# Designing a nanobody against a Rieske domain protein

The target is a Rieske domain-containing protein from an unclassified Chloroflexota bacterium, possibly one domain of a longer chain. The binder is a nanobody.

Target sequence: MLTAPRSALVTRLRRRQALRLGIGGGIAIVLAEFGGAFGAFFRPLRQSPFGGIVEAGPIDDILAYFRDTDDAPFLVTKGRYYLLHAPDGLLAAYRVCTHLGCVYRFEPSENQFHCPCHSSLFDRRTGVVLGGPAMRPLDLFPVQIVDGVVAVNTDPRQGNLLRRTGYDAGQATPAP

Starting nanobody: EVQLVESGGGLVQAGGSLRLSCVASGITLKDNPTAWYRQPPGNERDWVATIYLGRTYYADSVKGRFTVSRDNAKNTLYLQMNSLEPEDTATYYCWDQYKGIWGQGTLVTVSS

Numbering is sequential along each chain, not by an antibody scheme. All structures and outcomes here are a model's predictions, not laboratory measurements.

The site is mostly loop, centred on target residues 123–137 and 165–167. The nanobody meets it with P33 in CDR1, T50, Y52 and Y57 in CDR2, and W95, Q97 and Y98 in CDR3. Its framework adds Y37, W47 and W102. The starting nanobody is the first working design.

## 1. Y52K + Y57K + Y98A

This variant comes out far behind in the prediction and has no reliable placement on the target. Binder Y52 had lain against target D123, V128 and L130 and hydrogen-bonded to T126. Binder Y57 had also covered L130, while Y98 met T165 and G166. Flexible, charged lysines are probably poor covers for a nonpolar patch, though the alanine may contribute too.

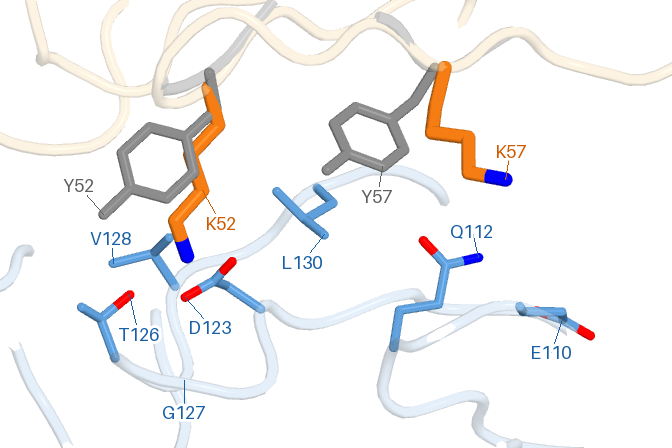
Y52K and Y57K are laid onto the earlier pose near target D123, T126, V128 and L130, with old side chains gray, new ones orange and target residues blue. Only one of the repeated predictions is pictured each time, with dashes for its possible hydrogen bonds; a bond that most other predictions lack is treated as absent in the text.

## 2. Y57W + Y98W

The pair scores below the working design, and the nanobody docks differently. Binder residue 57 leaves target L130 for P174, and residue 98 leaves T165 and G166 for a patch including I53, V143 and V152. The large indole rings may favor another surface, so these new contacts do not add to the original interface.

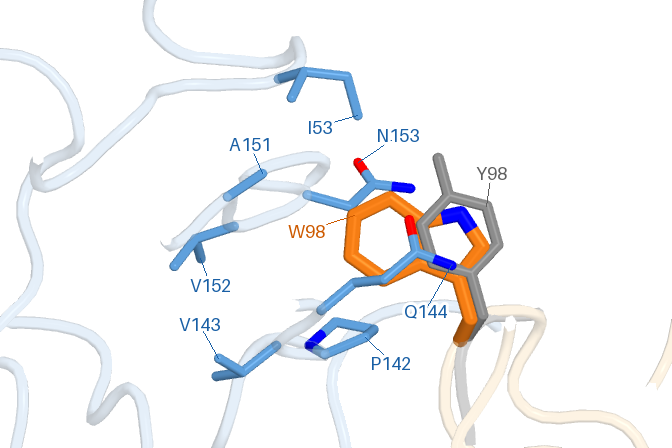
Y98W is shown near target I53, V143 and V152, with the old binder laid onto the new pose.

## 3. P33Y + Y52L + Y57F

Predicted binding is greatly reduced, with no dependable pose. Tyrosine is much bulkier than the proline that touched target V128, and leucine at binder position 52 cannot hydrogen-bond to target T126 through its side chain. Y57F removes only a hydroxyl. Crowding or the missing bond could each be responsible.

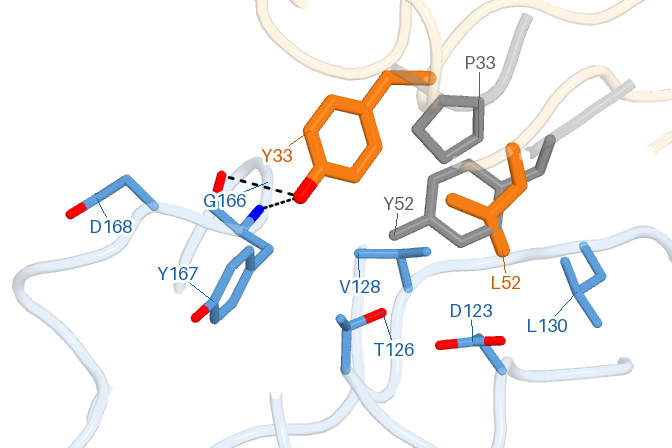
Y52L and P33Y are shown with target D123, T126, V128 and L130.

## 4. N32D + P33V + G100N

This variant ranks far higher and becomes the working design. In CDR1, valine rests against target V128 as proline did, a compact nonpolar match. Binder residue 32 has no persistent target contact before or after, and the new N100 in CDR3 only grazes target M135. These contacts do not explain so large a gain, and no single replacement can be credited.

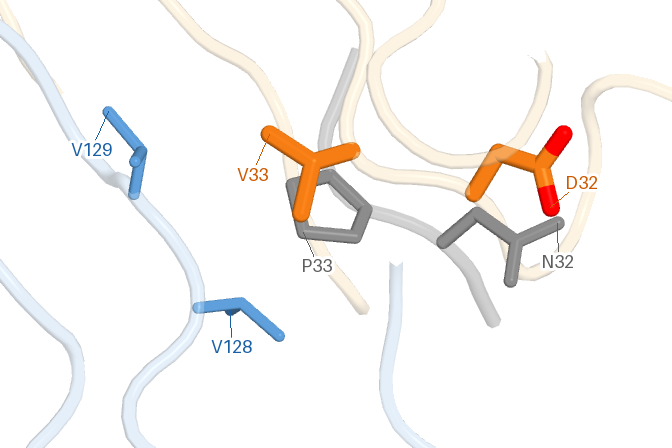
P33V and N32D are shown with target V128 and V129.

## 5. R55E + Y98N

Predicted binding is improved, and both replacements join the working design. R55 in CDR2 had placed a positive charge near target R124. Glutamate removes that likely repulsion, although it forms no lasting contact itself. Binder N98 keeps a main-chain hydrogen bond to target T165, while a second, backbone-to-backbone bond and the contact with G166 disappear. Charge relief is a plausible source of the gain, but it is not tested alone.

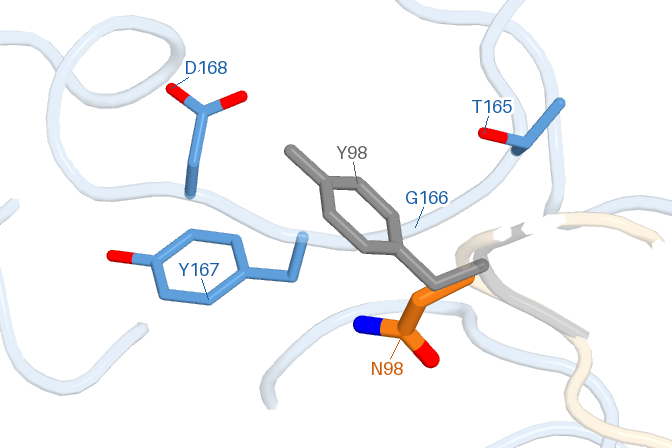
Y98N is shown beside target T165, G166, Y167 and D168.

## 6. T50D + W95F

These replacements are expected to hurt badly, and the model cannot place the nanobody with confidence. Binder T50 had both touched target L130 and hydrogen-bonded to its backbone, whereas aspartate brings a charge to this nonpolar spot. Phenylalanine at binder position 95 offers target M135 a smaller ring than tryptophan. Either change could undermine the interface.

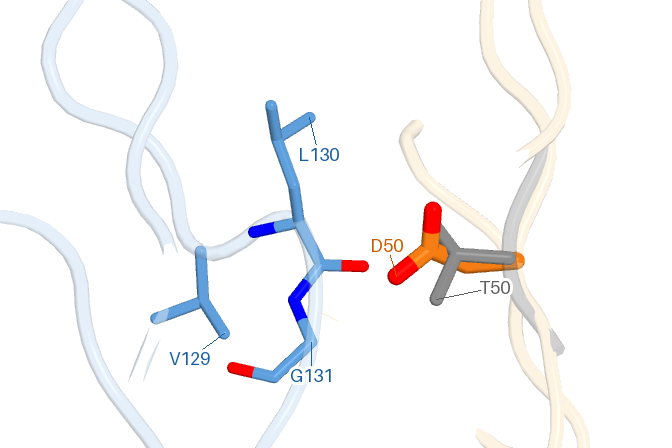
T50D is laid onto the earlier pose beside target V129, L130 and G131.

## 7. Y52F + Y57M + N98L

The variant scores far below the working design, and its position is uncertain. Binder F52 retains a ring but lacks the hydroxyl to bond with target T126. Methionine replaces the binder's other ring over target L130, and leucine removes a polar side chain beside T165. Keeping an aromatic residue at 52 is not enough in this combination.

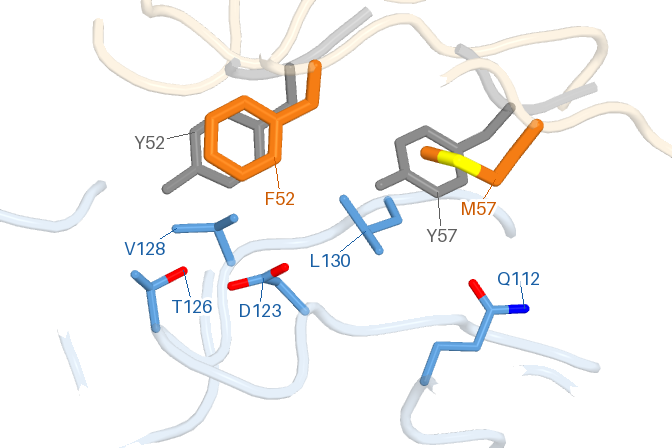
Y52F and Y57M are shown with target D123, T126, V128 and L130.

## 8. V33F + N98W

This pair ranks far lower, and the pose shifts. Binder residue 33 moves from target V128 to A172, T173 and P174. Binder W98 abandons T165 for the same patch around target I53 and V143 as in trial 2. The recurrence suggests that tryptophan at 98 draws the nanobody away, although it has a different bulky companion each time.

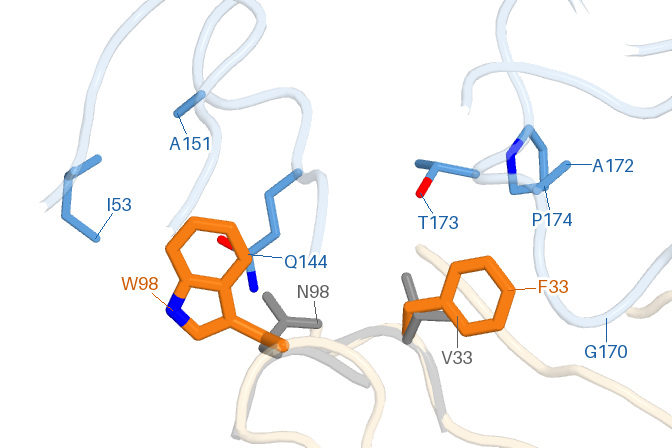
N98W and V33F are shown near target I53, Q144, T173 and P174, with the old binder laid onto the new pose.

## 9. Y52S + Y57D

The prediction puts this variant far behind, without a trustworthy pose. Both CDR2 rings over target L130 are gone. Serine has a hydroxyl but probably lacks the reach to bond with target T126, and aspartate is a poor partner for leucine. Because only these positions change, at least one of the tyrosines appears important.

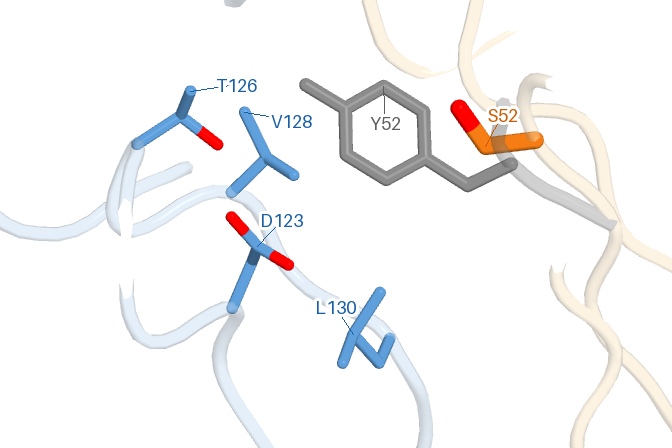
Y52S is laid onto the earlier pose near target D123, T126, V128 and L130.

## 10. V33L + T50I + Q97M

Predicted binding is sharply reduced, and no convincing pose emerges. Binder T50 and Q97 had hydrogen-bonded to the target backbone at L130 and V129, with Q97 also touching P137. Isoleucine and methionine are unsuited to those bonds, and leucine adds bulk against target V128. Even this hydrophobic stretch seems to need polar partners for its exposed backbone.

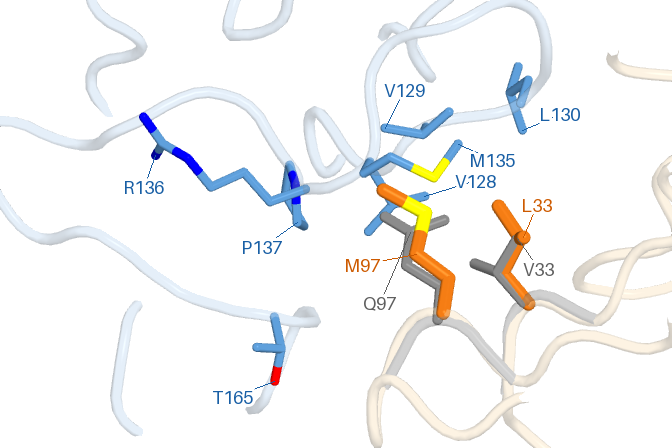
Q97M and V33L are laid onto the earlier pose near target V128, V129 and P137.

## 11. V33I + Y52T + Y57W

The combination scores far below the working design and leaves the docking unresolved. Isoleucine adds just one carbon at the contact with target V128. Threonine at binder position 52 is probably too short to span target D123, T126, V128 and L130, and a larger ring at 57 does not rescue the variant.

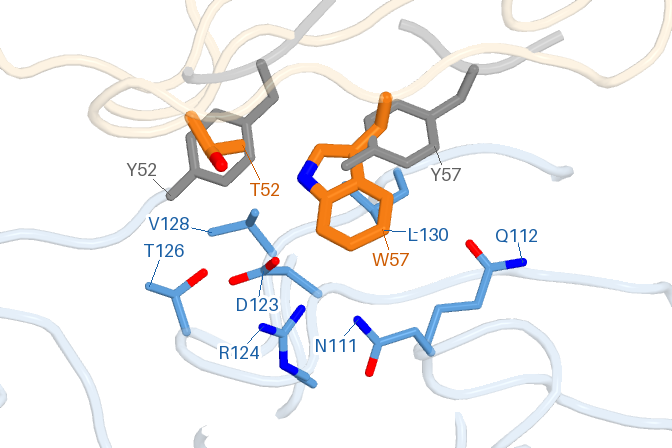
Y52T and Y57W are shown with target Q112, D123, T126, V128 and L130.

## 12. Y57H + W95M + N98L

This set is expected to hurt greatly, with the nanobody's placement left in doubt. Histidine offers target L130 a smaller, more polar ring, methionine removes the broad indole against M135, and leucine replaces the amide beside T165. Binder Y52 is intact, so that residue alone cannot secure the predicted pose.

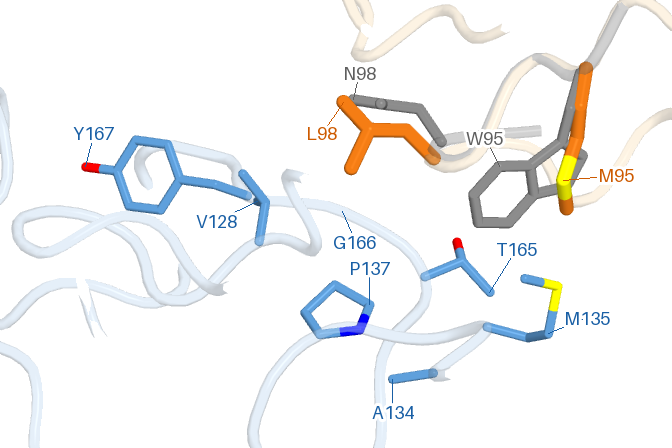
N98L and W95M are laid onto the earlier pose near target M135, P137 and T165.

## 13. Y57W + N98Q

The variant ranks lower, though it stays at the site. Binder W57 still covers target L130 and gains a hydrogen bond to Q112. Binder Q98 keeps the bond to target T165, touches G166 and bonds to the backbone of Y167. Meanwhile, binder W47 loses target L130, and binder Y52 loses both D123 and its bond to T126. The new contacts at the edges apparently cost more valuable ones at the centre.

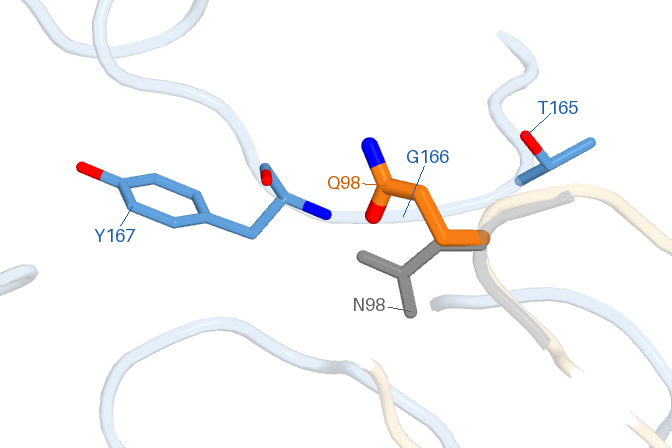
N98Q is shown beside target T165, G166 and Y167.

## 14. V33L + Y52L

This pair comes out far behind in the prediction, with no secure pose. Both original binder residues had touched target V128. Leucine keeps them nonpolar, but lengthens residue 33 and strips residue 52 of its ring and hydroxyl. Shape and the bond to target T126 may matter more than hydrophobicity alone.

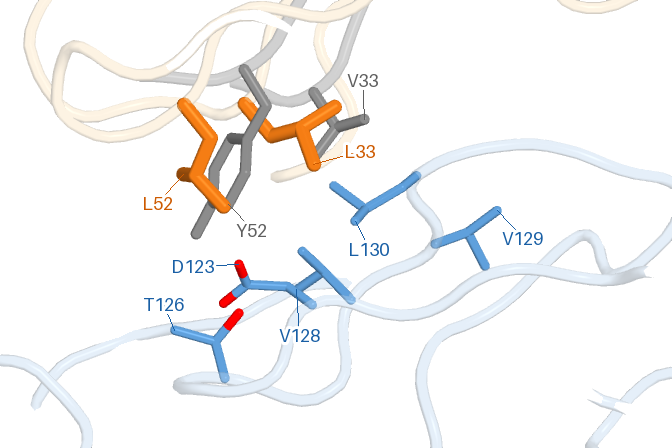
Y52L and V33L are shown with target D123, T126, V128 and L130.

## 15. Y52K + Q97F

The variant ranks far lower, and the model again fails to settle on a placement. Lysine could in principle pair with target D123, but it lacks tyrosine's flat face for V128 and L130. Phenylalanine at binder position 97 cannot reproduce glutamine's bond to the backbone of target V129. The two losses cannot be separated.

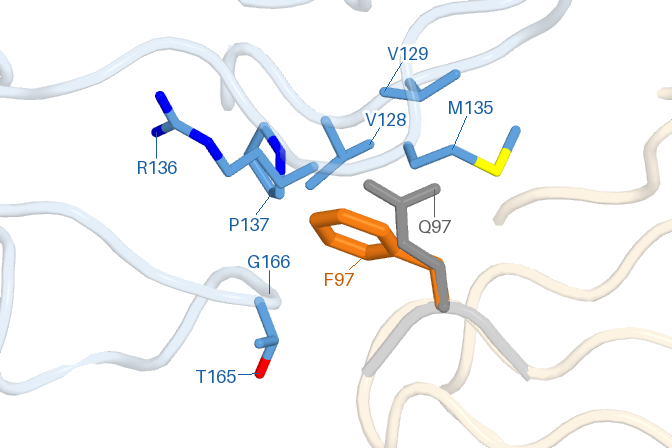
Q97F is laid onto the earlier pose near target V128, V129, M135 and P137.

## The resulting design

The best design is the one from trial 5, carrying N32D, P33V, R55E, Y98N and G100N. It ranks far above the start, with a confidently predicted interface.

Final sequence: EVQLVESGGGLVQAGGSLRLSCVASGITLKDDVTAWYRQPPGNERDWVATIYLGETYYADSVKGRFTVSRDNAKNTLYLQMNSLEPEDTATYYCWDQNKNIWGQGTLVTVSS

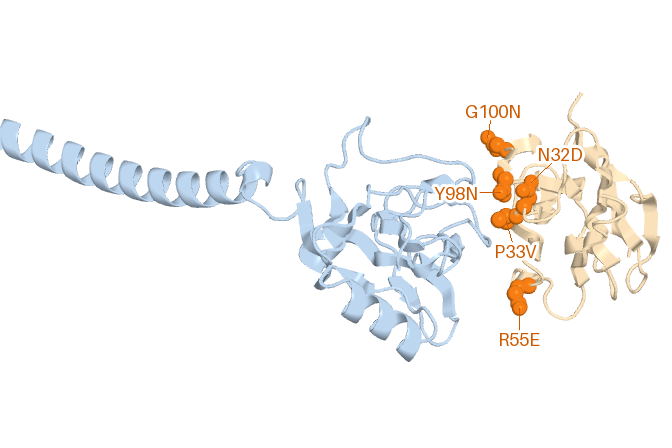
The whole final complex is shown with the target pale blue, the binder pale orange and side chains that differ from the start as orange spheres.

## What this target wants

The predictions favor aromatic cover over the target's nonpolar loop. Binder Y52 and Y57 lie over target L130, joined by framework W47, which also meets L121, G131 and G132. Binder Y37, W95 and W102 gather around target M135. Every variant replacing Y52, Y57 or W95 ranks lower, though none changes just one residue.

They also favor well-placed hydrogen bonds: binder Y52 to target T126, and binder Y37, T50 and Q97 to the target backbone at G132, L130 and V129. The preferred design has a compact valine at 33, a small polar asparagine at 98 and no positive charge at 55 near target R124.

The changes to avoid, on these predictions, are side chains larger than valine at 33, tryptophan at 98, charges beside target L130, and replacements that give up the central hydrogen bonds for nonpolar bulk or peripheral contacts.